# Fitting a two-helix minibinder to a histidine kinase

How does a pair of helices grip a β-sheet where greasy side chains lie beside charges, amides and loop backbone? Covering nonpolar surface is generally favorable, but a polar group that loses its water needs a new partner. This is the problem posed by a site on a histidine kinase from Gammaproteobacteria.

Target sequence, possibly a single domain: MLMEFAPVGIFCTDAYGRNSCINKKGVDMTGLTAAEAKGKGWIKAVHPDDRKKIITQWHEILDNHQTFKSQLRFLHRDGTIIWVAAEIVAQPTPDGKIMGYVGILTDISETNKGKWERGN

Starting binder, 65 residues: MSEEERIIEELAKRLEYLESRLAELLKRLRKNPGDPEVRREFYEMADRYIKNFKKFSEIEKALNQ

The two are predicted to dock like this:
Amino acid sequence: MLMEFAPVGIFCTDAYGRNSCINKKGVDMTGLTAAEAKGKGWIKAVHPDDRKKIITQWHEILDNHQTFKSQLRFLHRDGTIIWVAAEIVAQPTPDGKIMGYVGILTDISETNKGKWERGN
Amino acid sequence: MSEEERIIEELAKRLEYLESRLAELLKRLRKNPGDPEVRREFYEMADRYIKNFKKFSEIEKALNQ
């Protein structure tokens, strides 16, 4: 069985957004080490201009109990910007509260470079 | 090869499989975001991934002691 499609970054958090797991692709996308990404450290990988948006979207997940999809940038130390499509799924408890979150990250830098996606 | 090293290798293969399944389910969700069966399967695979990742991490730490 060959998996030739682009692999995905996977991270998981507690209900407060503290990272508890991140796979190798997620580490590569963030430009951090796994140790640096733990807890709230992964937030430092998000481009500063996107951080407020991410916090707002987090609150909307709590209110709606749905997946949300967003595009954001990770900013590496060398200035490289990695565009990702993030899809975040709240994991419910049986009584309807939030146990934590699972995030799926897809690198979309190839599709965003030199493309006119804003035109619809 | 120790028993713990064999277990961690098995867990690594399982995590790799689950990552590919989640990627496949994500493609389905992009095509039909409201499909309740795809969402349920996604939640199930995500739960398995988290549990196996925790096991993997615990054994990896024990091996480094």

All structures here are computed, and every effect on binding is a prediction that no experiment has checked. Each design is made from and compared with the current lead, initially the starting binder. Residues belong to the binder unless identified as the target's.

## Helix 1 and the region around target Pro92

Q: What does L22H+A23F do, where Leu22 grazes target Ile10 and Ala23 rests on target Val8?

A: It is expected to hurt greatly. The binder can no longer be placed reliably. The rings may crowd helix 1 off the target, though neither change is tested alone.

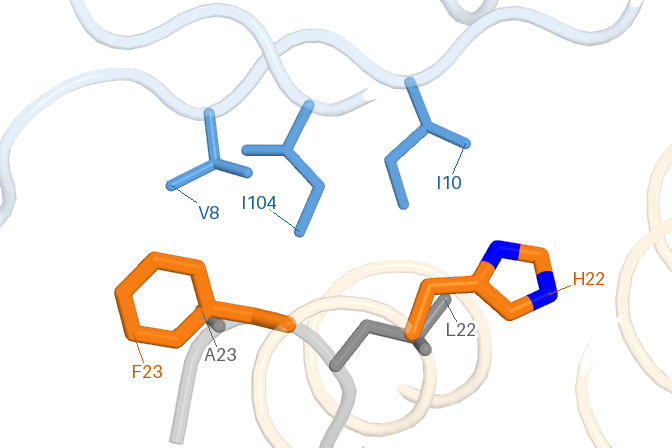
L22H+A23F near target Val8, Ile10 and Ile104, with old side chains gray, new ones orange and target residues blue. These views use one predicted model apiece and draw its polar contacts as dashes; the discussion ignores those that don't recur across predictions.

Q: Tyr43, on helix 2, lies against target Val89. What about Y43Q?

A: This is expected to help, and it becomes the current lead. Gln43 touches target Pro92 and hydrogen-bonds to its backbone, while Tyr49 gains contact with target Cys12. The flexible amide probably suits the exposed backbone better than a ring does.

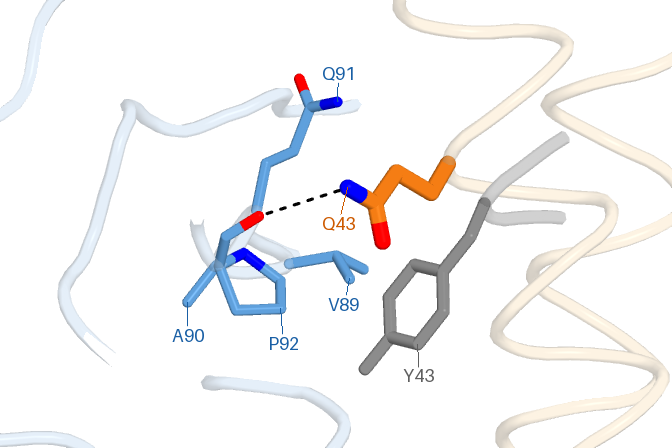
Y43Q beside target Val89, Ala90, Gln91 and Pro92.

Q: Arg30 forms a salt bridge with target Glu87 but sits near the like charge of target Lys69. How does R30P fare?

A: It is expected to hurt. Pro30 only brushes target Lys69, and both the salt bridge and Gln43's hydrogen bond disappear. Besides removing the charge, proline may distort the end of helix 1.

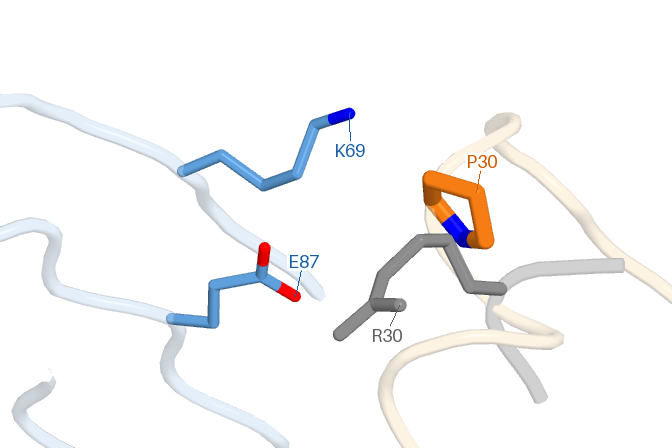
R30P with target Lys69 and Glu87.

Q: What follows from A23W+L29V+R39S+Q43V? Ala23 and Leu29 skim target Ile104 and Val89 respectively, Arg39 has no lasting partner, and Gln43 bonds to target Pro92.

A: The set is expected to hurt badly, and no dependable complex emerges. Valine cannot make the side-chain hydrogen bond and tryptophan may be too large at 23, but the effects cannot be separated.

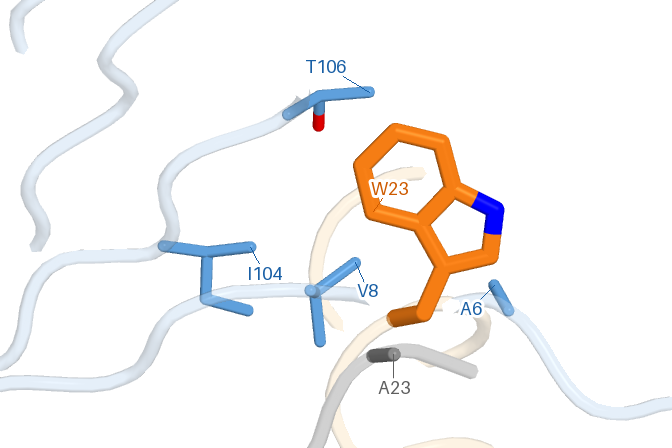
A23W amid target Ala6, Val8, Ile104 and Thr106.

Q: And Q43F+D47N, given Gln43's bond to target Pro92 and Asp47's faint contact with target Gln91 and Met99?

A: The pair is expected to hurt. Phe43 spreads along target Val89 through Pro92, and Asn47 hydrogen-bonds to target Gln91. These gains apparently fail to repay the lost bond to the backbone.

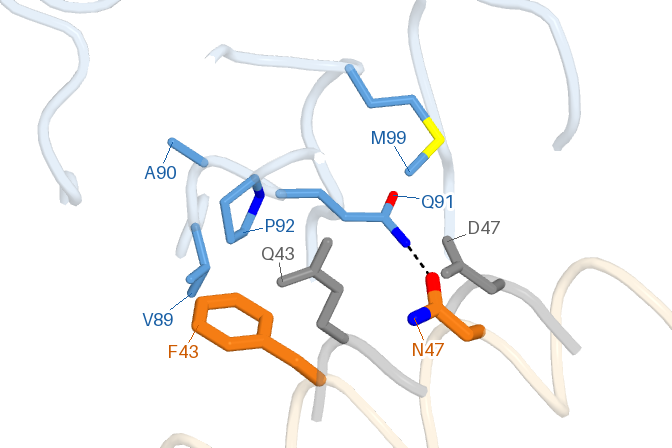
Q43F+D47N with target Val89, Gln91, Pro92 and Met99.

Q: With Gln43 on target Pro92 and Ile50 on target Cys12, what does Q43F+I50L bring?

A: It is expected to hurt severely, leaving the binder's placement uncertain. Phe43 does less harm in the previous design, so leucine's different branching may fit poorly at 50, although the absence of Asn47 could also matter.

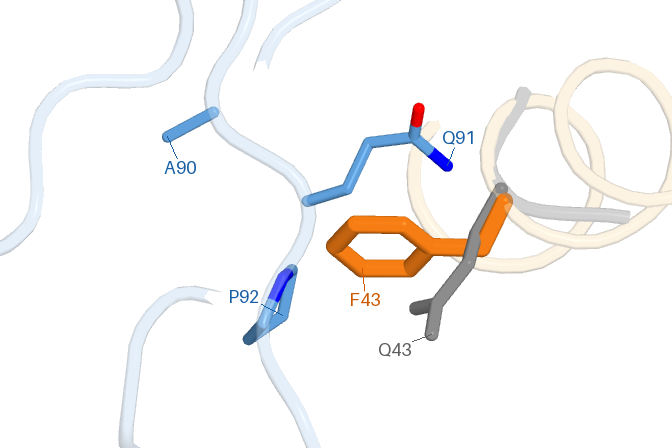
Q43F, overlaid on the earlier design's pose, near target Ala90, Gln91 and Pro92.

## The face of the sheet

Q: Leu26 meets target Glu87 and Ile104, and Tyr49 covers target Ile10 and Cys12. What is the effect of L26M+Y49H?

A: This design is expected to hurt. Met26 adds target Val89 to its contacts, but His49 keeps only target Ile10. A smaller, more polar ring may cover this nonpolar patch less well, though methionine could share the blame.

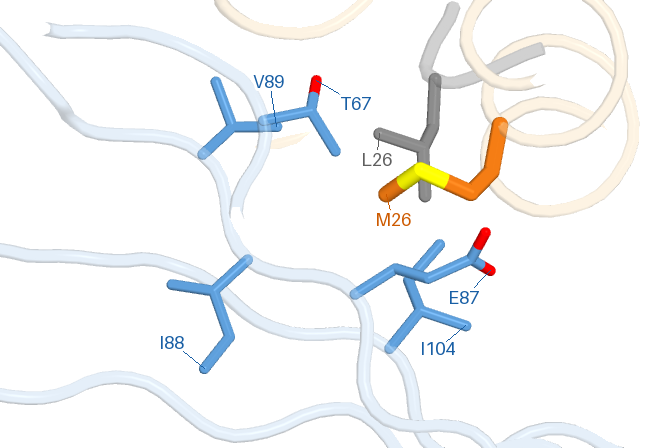
L26M with target Thr67, Glu87, Val89 and Ile104.

Q: What if Y49W replaces that same tyrosine over target Ile10 and Cys12?

A: The change is expected to help and joins Y43Q in the current lead. Trp49 lies against target Ile10, Phe11 and Cys21. Its broader ring probably spans the neighboring strands more fully.

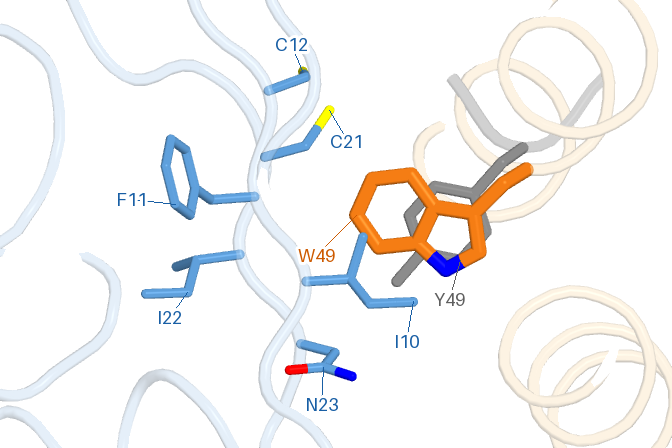
Y49W among target Ile10, Phe11, Cys12 and Cys21.

Q: Phe42 sits on target Val89 and Ile104. What comes of adding a hydroxyl through F42Y?

A: It is expected to hurt greatly. Tyr42 keeps those partners, and Gln43 gains a hydrogen bond to the backbone of target Ala90, so the contacts do not explain the loss. One possibility is the cost of burying a hydroxyl among hydrocarbons.

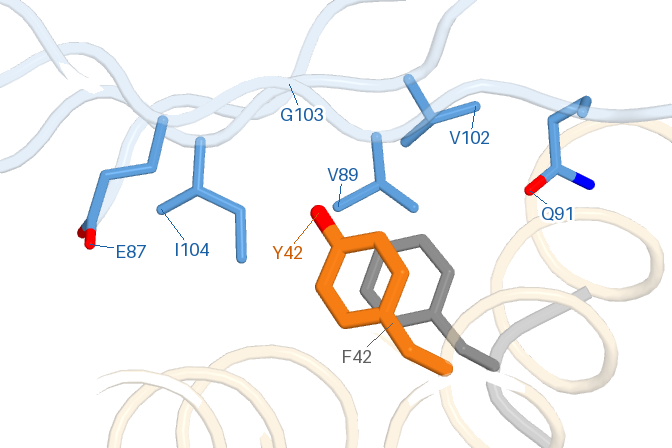
F42Y with target Val89, Val102 and Ile104.

Q: Phe53 touches target Cys21, Ile22 and Asn23, while Ala62 has no regular contact. How does F53Q+A62L compare?

A: The pair is expected to help, and both changes are carried forward. Gln53 retains target Ile22 and Asn23, Leu62 finds no partner, and Ala46 loses target Val102. An amide may suit this partly polar edge, or leucine may act within the binder; the contacts alone do not account for the gain.

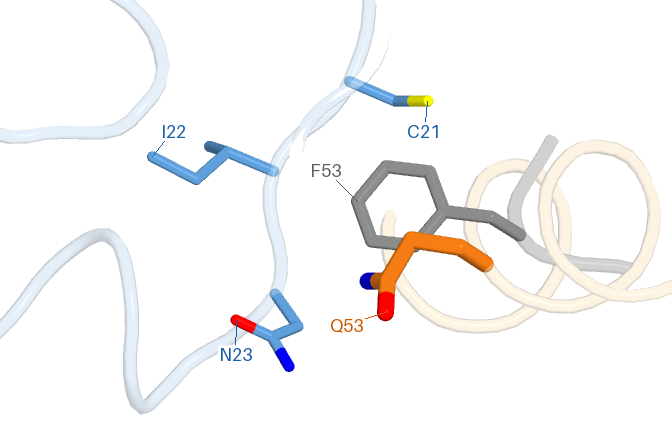
F53Q beside target Cys21, Ile22 and Asn23.

## The central patch and its surroundings

Q: Glu44 makes no sustained contact with the target. Does E44D matter?

A: It is expected to make little difference, so the current lead stands. Asp44 keeps the charge and likewise stays out of the interface.

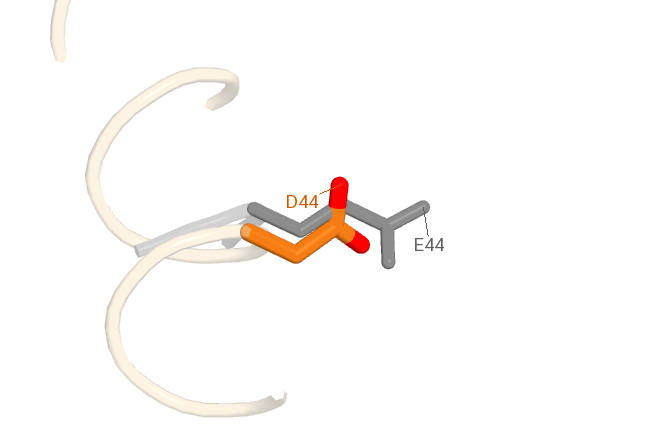
E44D, with no target residue near enough to draw.

Q: Phe42 now touches target Val89, Val102 and Ile104. What does F42Y do in this setting?

A: Again it is expected to hurt, though less sharply. Tyr42 holds only target Val89, and Gln43 loses its bond to target Pro92. Ala46 regains target Val102 and Asp47 bonds to target Gln91, but the hydroxyl still seems ill suited to this nonpolar spot.

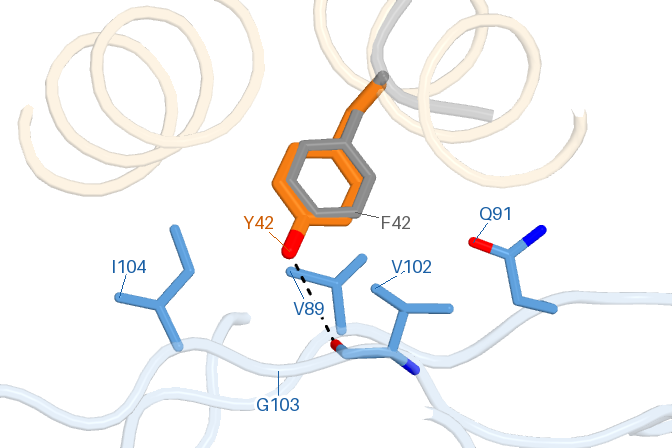
F42Y near target Val89, Gln91, Val102 and Ile104.

Q: What about A23V+V38I+K55R+I59V, at positions that currently lack steady target contacts?

A: Together they are expected to help, and all enter the current lead. Val23 reaches target Val8, the others remain unengaged, and Glu19 stops packing against target Asn23. Valine may fill a gap too small for a ring, but its contribution is not isolated.

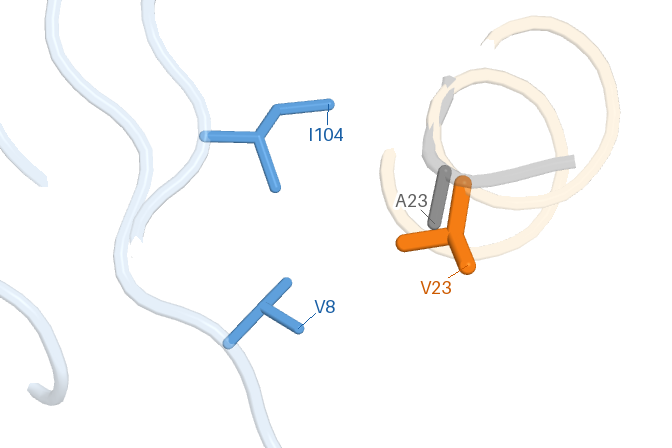
A23V with target Val8 and Ile104.

Q: Arg39 bonds to the backbone of target His65, Phe42 covers target Val89, Val102 and Ile104, Ala46 meets target Val102, and Lys54 lies along target Ser20 and Cys21. What does R39Y+F42L+A46Q+K54R do?

A: It is expected to hurt heavily. Tyr39 touches target Val89 and Pro92, Leu42 meets target Gln91 and Val102, and Gln46 reaches target Cys12 while bonding to target Gln91. Arg54 disengages, and contacts shift on both helices, with Val23 leaving target Val8. Shrinking 42 while enlarging 46 may reseat the binder less snugly.

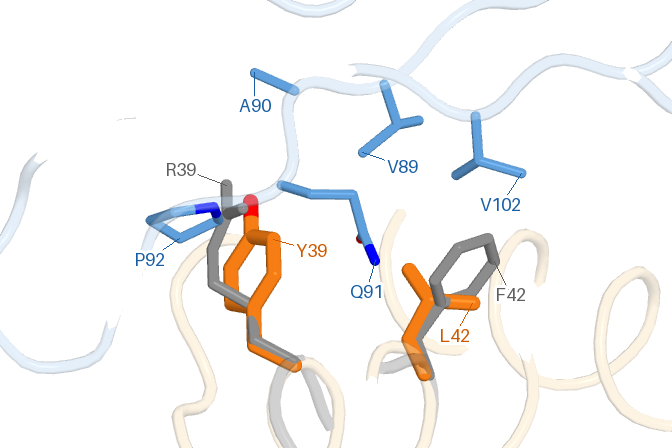
R39Y+F42L, with the old binder overlaid on the new pose, near target Val89, Gln91, Pro92 and Val102.

Q: How does Q43M+I50Y fare, where Gln43 bonds to target Pro92 and Ile50 rests on target Cys12 and Cys21?

A: This is expected to hurt greatly. Met43 touches target Val89 and Gln91, Tyr50 keeps both cysteines, and Trp49 adds target Cys12, Ile22 and Asn23. The missing hydrogen bond, crowding at 50, or both may outweigh the added contact.

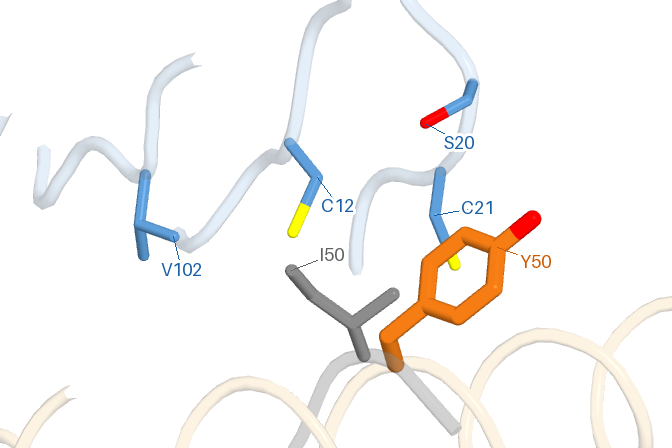
I50Y among target Cys12, Ser20, Cys21 and Val102.

Q: Glu4, early in helix 1, has no partner on the target. What does E4L do?

A: It is expected to be about neutral and is not kept. Leu4 is probably too remote to matter.

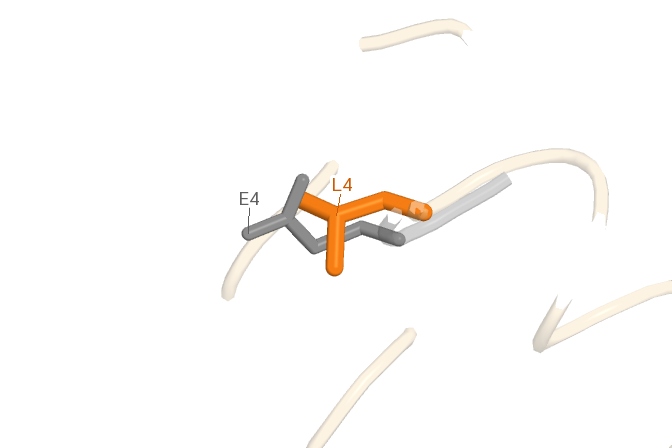
E4L, with no target residue close enough to show.

## The whole interface

The best design carries A23V+V38I+Y43Q+Y49W+F53Q+K55R+I59V+A62L. It is predicted to bind far better than the starting binder, with a confidently modeled interface.

Its sequence: MSEEERIIEELAKRLEYLESRLVELLKRLRKNPGDPEIRREFQEMADRWIKNQKRFSEVEKLLNQ

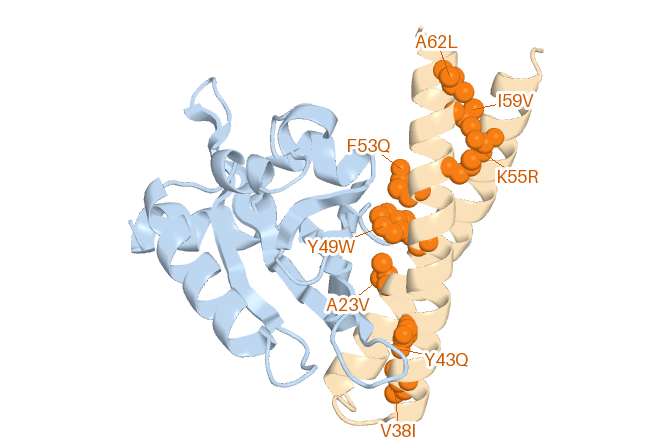
The final complex, with the target pale blue, the binder pale orange and side chains that differ from the start as orange spheres.

The predictions favor a nonpolar center: Phe42 on target Val89, Val102 and Ile104, the broad ring of Trp49 on target Ile10, Phe11 and Cys21, and Ile50 on target Cys12 and Cys21. Leu26, Leu29 and the compact Val23 and Ala46 complete the packing.

Around that center they favor polar side chains, notably Gln43 bonding to the backbone of target Pro92 and Arg30 pairing with target Glu87. Glu19 bonds to target Asn23 and Arg39 to the backbone of target His65, while Gln53 and Lys54 line target Ser20 through Asn23.

They disfavor a hydroxyl on the ring at 42 and proline at 30. On the weaker evidence of combined changes, they also argue against aromatic bulk at 23, nonpolar replacements at 43, histidine at 49, and leucine or tyrosine at 50.